# Substitutions in a nanobody against antitoxin HicB

Target, antitoxin HicB from Rothia (possibly a single domain): MKTDLNVLARPWAGGWELIIDEDNATQVRSLTSARQQVIDYMGTLYPDIDFSTIRVHLIYEKVSEELESARRDLKLAQQKEEEAAAKIREVVRQLRQDGLSLGETAAILEVSKARVQQLQAA

Starting nanobody, numbered sequentially like the target: EVQLVESGGRLVRTGGSLRLSCAASGYTFSIYPMGWFRQAPGKEREVVAAISWNGGSTWYADSVKGRFTISRDNAKNTVYLQMNSLKPEDTAVYYCARLLFVSEEGFGEKLAQYWGQGTQVTVSS

Predicted complex (target, then binder):
């Protein structure tokens, strides 16, 4: 099981507050330093644990729900694109088996000949 | 204020099944891992299962592996323990706990930050 740690990132005048839990927070000037700062902080709290491979997930509260919703939508769109491509590949196969040319197949599908060739090769 | 409330513990026969629930409130549930622990009479509390913040990773004690399943529903702020093929040695008070993190080196009760009050599971022969 990988070690994952979620850290809330909150901006302030001189950089970023990194909130680990209700009792533990640290800070950095730039989020590019956040991972190492969290590793160092956690090593102080739990000196017997090696955090060198920790996965630090920075959460910016203002956009977290919107980001997760967008990620779900992108994944769904990718799945639907893959499903549609599979259906279209089957249509291409059937049209070619029926004797339609590459150009005739492209015309029916309303795509380029190059796209029909891609669909056949997949 | 962080609150964890277990439910679903009851008396079941050997070989039976039971599902425990733990309702969480007072904090952002979806960013912390969760664990189930148990304490049998006269024994130390032991870890049973753990689940990562997003449900992508799970861990089980050897004694329950293949029989118990931990899961979570972040929309409902709830973590579950499905217990199948129950044995008399599974008799214990079961606690859910919020963990700060889970690692390969351990996630025993020293990593638990908040505890529920427990729910009793009794498995009869």
């Amino acid at each position: 099981m990988k070690t994952d740690l979620n850290v809330l990132a909150r901006p302030w005048a001189g950089g970023w507050e990194l909130i680990i839990d209700e009792d533990n927070a640290t800070q950095v000037r730039s989020l590019t330093s956040a991972r190492q700062q969290v590793i160092d902080y956690m090593g102080t709290l739990y000196p017997d644990i090696d955090f060198s491979t920790i996965r630090v997930h920075l959460i910016y509260e203002k956009v977290s729900e919107e980001l997760e919703s967008a990620r779900r939508d992108l994944k769904l769109a990718q799945q639907k694109e893959e499903e549609a491509a599979a259906k279209i590949r089957e249509v291409v196969r059937q049209l070619r088996q029926d004797g339609l040319s590459l150009g005739e197949t492209a015309a029916i599908l309303e795509v380029s000949k190059a796209r029909v060739q891609q669909l056949q090769a997949a | 204020e962080v609150q964890l409330v277990e439910s679903g513990g009851r008396l079941v026969r050997t070989g039976g099944s039971l599902r425990l629930s733990c309702a969480a409130s007072g904090y952002t549930f979806s960013i912390y891992p969760m664990g189930w622990f148990r304490q049998a009479p006269g024994k130390e509390r032991e870890v049973v299962a753990a689940i990562s913040w997003n449900g992508g990773s799970t861990w089980y004690a050897d004694s329950v592996k293949g029989r118990f399943t931990i899961s979570r529903d972040n929309a409902k702020n709830t973590v579950y323990l499905q217990m199948n093929s129950l044995k008399p040695e599974d008799t214990a008070v079961y606690y859910c706990a919020r963990l700060l993190f889970v690692s390969e080196e351990g996630f025993g009760e020293k990593l638990a930050q908040y505890w529920g009050q427990g729910t009793q599971v009794t498995v009869s022969s």

All structures and outcomes here were predicted rather than measured, and real binding may differ.

## Trial 1: S30N+V102F+S103T+K110R

In the binder's CDR3, Val102 rested against target Met1, and Ser103 grazed target Met1 and Thr3. Binder Ser30 and Lys110 had no lasting contacts. The variant was a better predicted binder and became the working design.

Phe102 formed a backbone-to-backbone hydrogen bond with target Asp4, Thr103 hydrogen-bonded to target Thr3, and Arg110 made a salt bridge with target Asp48. Asn30 stayed free. Pairing with the target's strand and matching its negative charge may both have helped.

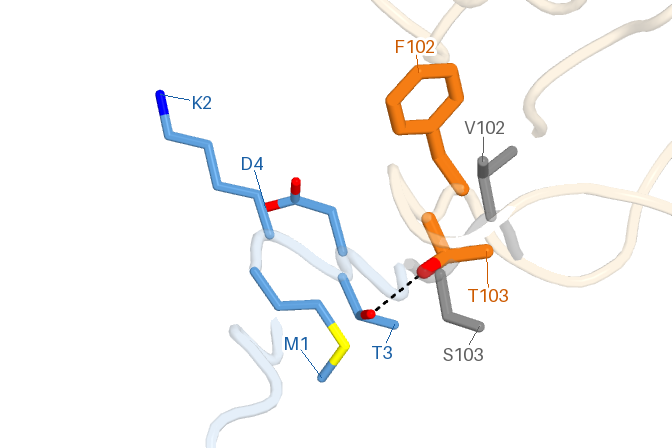
V102F+S103T beside target Met1 to Asp4, with old side chains gray, new ones orange and target residues blue. In every panel, a dashed line is a polar contact in that particular model; only those that persist from model to model count as bonds in the text.

## Trial 2: T28N+Y32N

In CDR1, Thr28 brushed target Glu61, and Tyr32 hydrogen-bonded to the backbone of target Ile20. The calculation strongly disfavored the pair, and the working design stood.

The variant could not be placed reliably. Asparagine can form hydrogen bonds, but may have been too short to replace tyrosine.

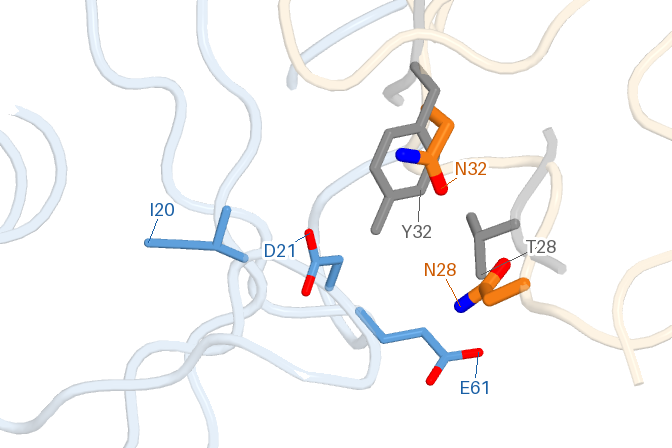
T28N+Y32N with target Ile20, Asp21 and Glu61.

## Trial 3: R98Y+F101W+F102V+Y114F

In CDR3, Arg98 formed a salt bridge and Tyr114 a hydrogen bond with target Glu22. Phe101 lay against target Thr3, Leu5, Met42, Tyr46 and Phe51, while Phe102 paired with the target backbone. The variant was predicted to bind much more weakly and was dropped.

Its contacts were uncertain. Losing both partners of target Glu22, or crowding the largely nonpolar patch with tryptophan, could explain the decline.

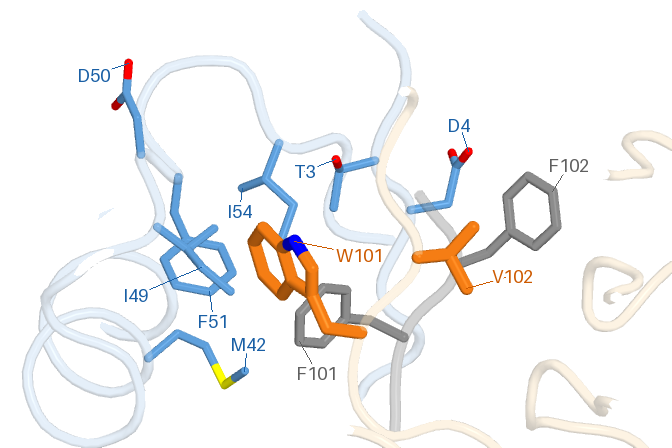
F101W+F102V laid onto the earlier design's pose, near target Asp4, Met42 and Phe51.

## Trial 4: R98H+L100I

Arg98 paired with target Glu22, and Leu100 touched target Asp21, Met42 and Tyr46. By the model, this variant was far less likely to bind, so neither substitution was kept.

No dependable complex emerged. Histidine, shorter than arginine and mostly neutral, probably could not sustain the salt bridge, and isoleucine's branching near the backbone may have fitted poorly.

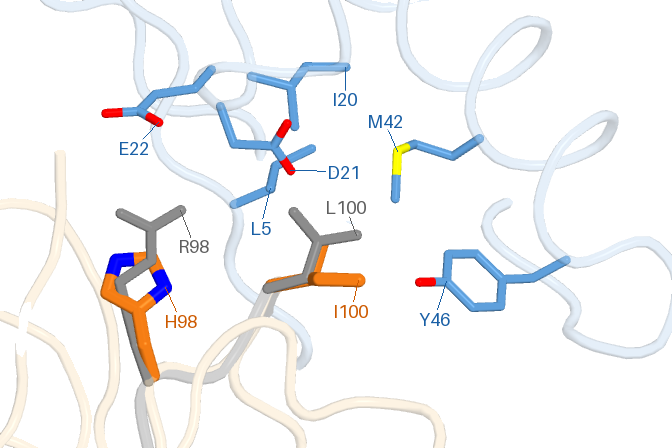
R98H+L100I near target Asp21, Glu22, Met42 and Tyr46.

## Trial 5: N30Q+L100F+F101N

Binder Asn30 had no steady partner, whereas Leu100 and Phe101 covered the patch around target Met42 and Tyr46. The modelled interaction got much weaker, leaving the working design unchanged.

The binding geometry was unresolved. A bulkier residue at 100 and a small polar one at 101 plausibly spoiled the hydrophobic fit.

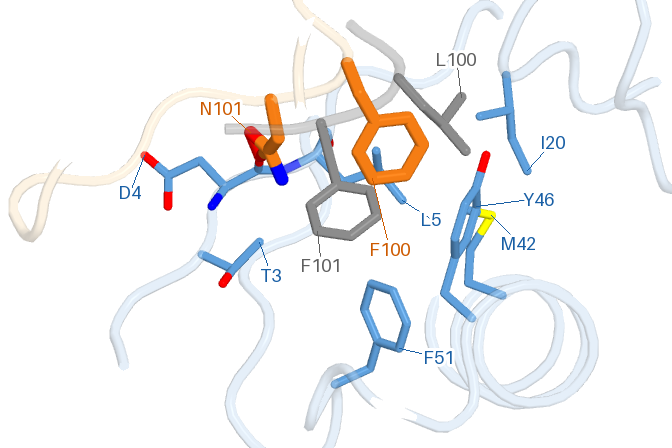
L100F+F101N near target Leu5, Met42, Tyr46 and Phe51.

## Trial 6: I31R+S52N+E109A

Ile31 in CDR1 touched target Asn6, Leu8 and Ile59, its backbone hydrogen-bonding to that asparagine. Binder Ser52 and Glu109 made no persistent contacts. Favored by the calculation, the variant became the working design.

Arg31 kept the backbone bond, Asn52 grazed target Asp4, and Ala109 remained free. Trp53 gained contact with target Leu5, and Leu100 with target Ile20, though it left target Tyr46. The altered packing, or a more positive binder facing an acidic site, may have helped.

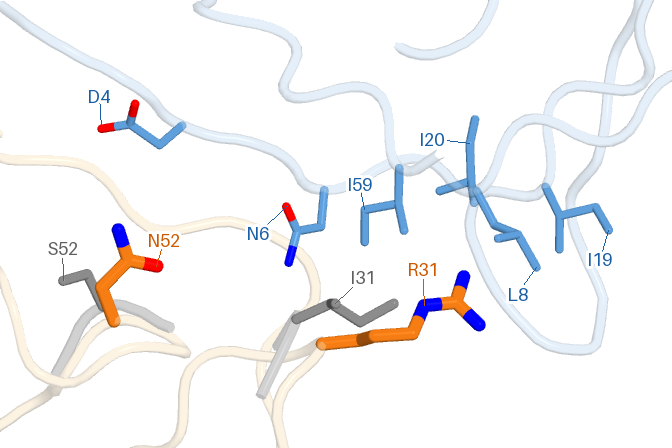
I31R+S52N near target Asp4, Asn6, Leu8 and Ile59.

## Trial 7: Y32L+R98G+F101Y+T103D

Tyr32, Arg98 and Thr103 made polar bonds to target Ile20, Glu22 and Thr3, respectively, and Phe101 occupied the nonpolar patch. The result was a far poorer predicted binder and was discarded.

No trustworthy placement was found. Leucine and glycine cannot make the original side-chain bonds, and tyrosine may have brought a hydroxyl into greasy surroundings.

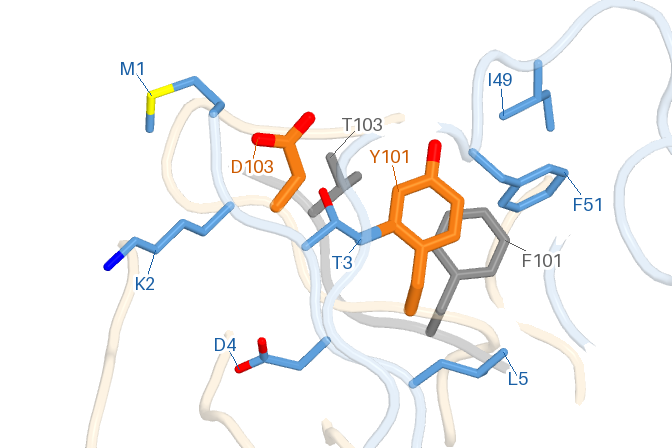
F101Y+T103D near target Thr3, Asp4, Leu5 and Phe51.

## Trial 8: R31I+F102V

These substitutions restored two starting residues. Arg31 had contacted target Asn6, Leu8 and Ile59, and Phe102 had paired with target Asp4. Predicted binding weakened, and both reversions were rejected.

Ile31 missed target Leu8, Val102 lacked the backbone bond, and Thr103 lost its hydrogen bond. Since valine offers the same backbone groups, phenylalanine may act by shaping the loop, though its effect was not isolated.

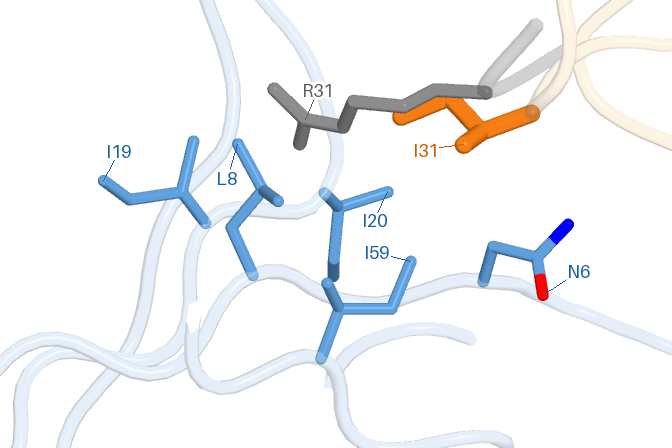
R31I near target Asn6, Leu8 and Ile59.

## Trial 9: E104Y+F107V

Glu104 in CDR3 lay against target Lys2 and paired with its backbone, while binder Phe107 had no stable contact. The modelled interaction got stronger, making this the working design.

Tyr104 preserved the pairing and added packing and a hydrogen bond with target Asp4. Arg31 now engaged target Asn6 through its side chain, although Thr103 lost its hydrogen bond. A neutral ring probably suited the nearby aspartate better than another negative charge, but Val107 may also have contributed.

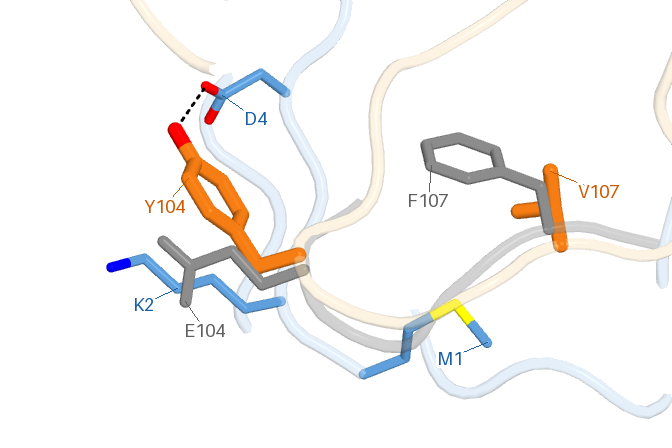
E104Y+F107V with target Met1, Lys2 and Asp4.

## Trial 10: R31T+Y32F+R98M+Y114R

Arg31 hydrogen-bonded to the target backbone at Asn6, Ile19 and Ile20, the last shared with binder Tyr32. Arg98 paired with target Glu22, which Tyr114 only brushed. This combination was heavily disfavored by the calculation and set aside.

The model settled on no clear arrangement, plausibly because three polar anchors were replaced together.

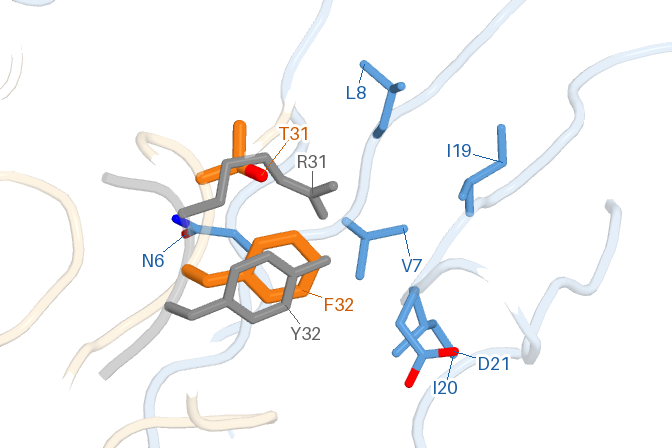
R31T+Y32F near target Asn6, Ile19, Ile20 and Asp21.

## Trial 11: W53S+F102L

Trp53 in CDR2 spanned target Asp4, Leu5, Asn6 and His57, and Phe102 bonded to the backbone of target Asp4. Binding became far less likely by the model, and the working design was retained.

The new contacts could not be trusted, but serine was presumably too small to cover the surface beneath tryptophan's rings.

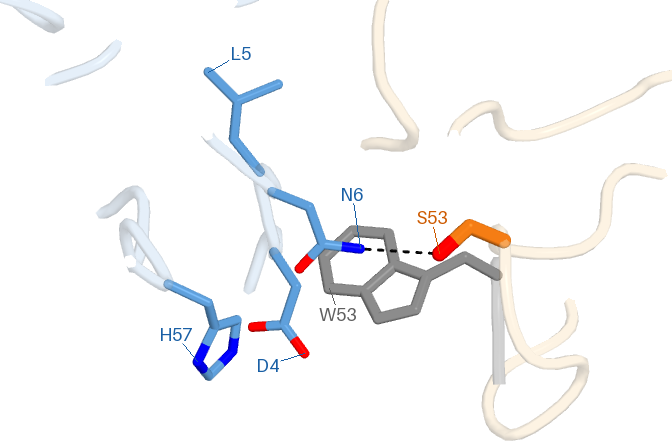
W53S with target Asp4, Leu5, Asn6 and His57.

## Trial 12: Y32F+Y104E

Tyr32 hydrogen-bonded to target Ile20, and Tyr104 to target Asp4. Replacing both gave a much poorer predicted binder, which was not kept.

Phe32 still touched target Asp21 but, lacking the hydroxyl, lost the bond. Glu104 left target Lys2 and Asp4 for Met1. Earlier working designs had tolerated Glu104, suggesting that the missing hydroxyl at 32 contributed.

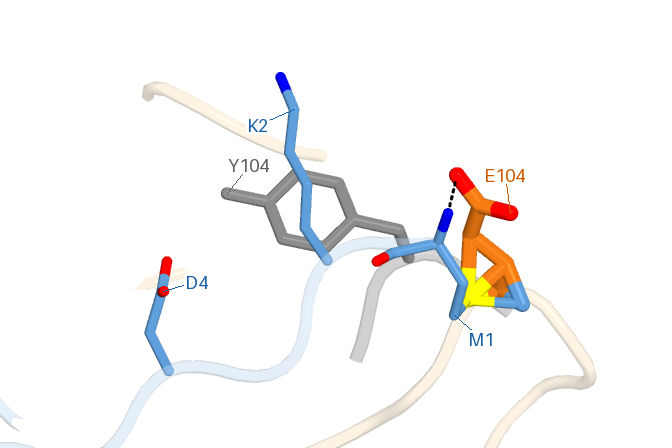
Y104E with target Met1, Lys2 and Asp4.

## Trial 13: L100Q+F101M+E105R

Leu100 contacted target Ile20, Asp21 and Met42, Phe101 filled the adjoining patch, and Glu105 touched target Met1. Much weaker binding was predicted, so the working design stayed.

The variant's position was uncertain. Polar glutamine and flexible methionine may have been poor replacements for a nonpolar branch and a rigid ring.

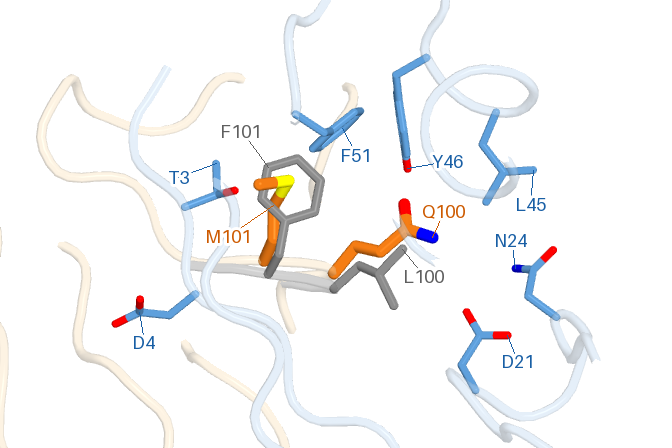
L100Q+F101M laid onto the earlier design's pose, near target Asp21, Tyr46 and Phe51.

## Trial 14: W53L+S57N+Y104T

Trp53 covered the target's strand surface, Tyr104 held target Lys2 and Asp4, and binder Ser57 had no regular partner. The modelled interaction weakened sharply, and the variant was dropped.

Leu53 retained only target Asn6, Asn57 and Thr104 merely skimmed the target's N-terminus, and Arg31 lost its bonds to target Asn6. Shrinking two aromatic residues likely removed too much packing.

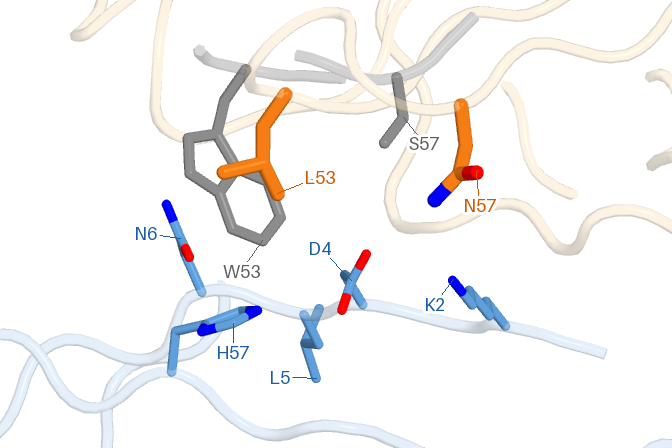
W53L+S57N near target Lys2, Asp4, Asn6 and His57.

## Trial 15: Y32W+W53Q+E105Q

Tyr32 engaged target Ile20 and Asp21, Trp53 lay across the target's strands, and Glu105 touched target Met1. The calculation strongly disfavored these substitutions, and none was carried forward.

The nanobody shifted: Trp32 moved to target Asn6, Gln53 made only glancing contacts, and Gln105 reached target Ile49 and Asp50. A new salt bridge from Arg31 to target Glu68 apparently could not replace the lost anchors.

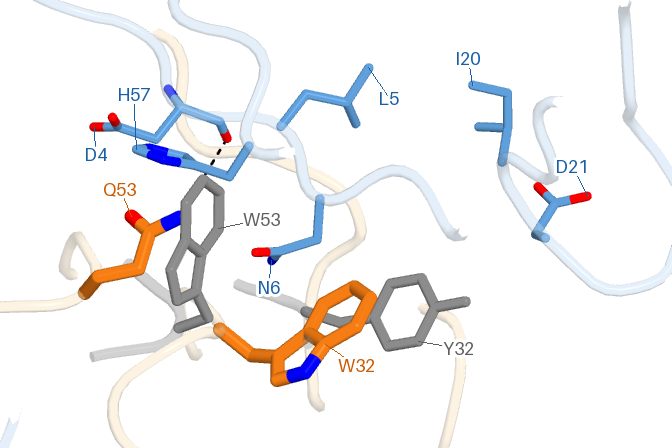
Y32W+W53Q near target Asn6, Ile20, Asp21 and His57.

## Trial 16: F102W+Y114H

Phe102 paired with target Asp4, and Tyr114 lightly touched target Glu22. The variant was a poorer predicted binder and was not adopted.

Both new residues kept those contacts, leaving no local explanation. Farther away, Arg31 lost its side-chain bonds to target Asn6, which may have mattered.

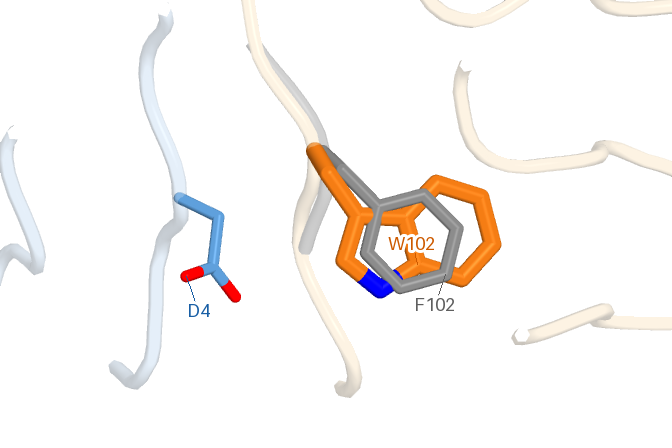
F102W beside target Asp4.

## What the predictions favor

The best design came from trial 9 and was a far better predicted binder than the start, with a moderately confident interface. It carried S30N+I31R+S52N+V102F+S103T+E104Y+F107V+E109A+K110R.

Final sequence: EVQLVESGGRLVRTGGSLRLSCAASGYTFNRYPMGWFRQAPGKEREVVAAINWNGGSTWYADSVKGRFTISRDNAKNTVYLQMNSLKPEDTAVYYCARLLFFTYEGVGARLAQYWGQGTQVTVSS

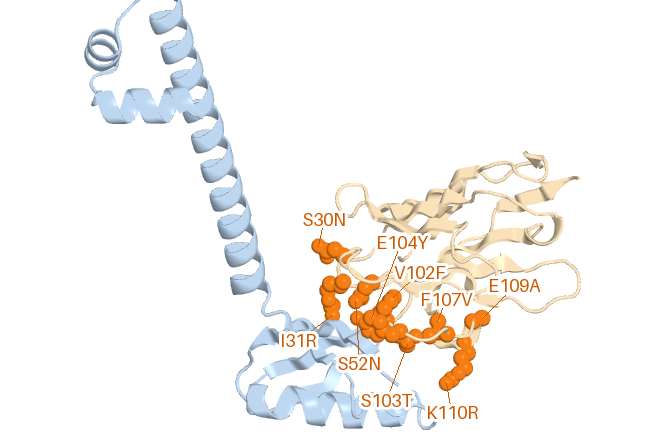
The final complex, with the target pale blue, the binder pale orange and side chains that differ from the start as orange spheres.

The predictions favor a binder with nonpolar Leu100 and Phe101 against the patch around target Met42, and a broad Trp53 ring across the target's strands. Binder Phe102 and Tyr104 supply backbone pairing with target Asp4 and Lys2. Around this core, the model prefers long hydrogen-bond donors, Arg31 and Tyr32, that reach the target backbone, and positive Arg98 and Arg110 opposite target Glu22 and Asp48.

They argue against shrinking Trp53, making positions 100 and 101 polar or bulkier, removing the Tyr32 hydroxyl or the Arg98 charge, and placing an acid beside target Asp4. Because every trial combined substitutions, each single-position preference remains an inference.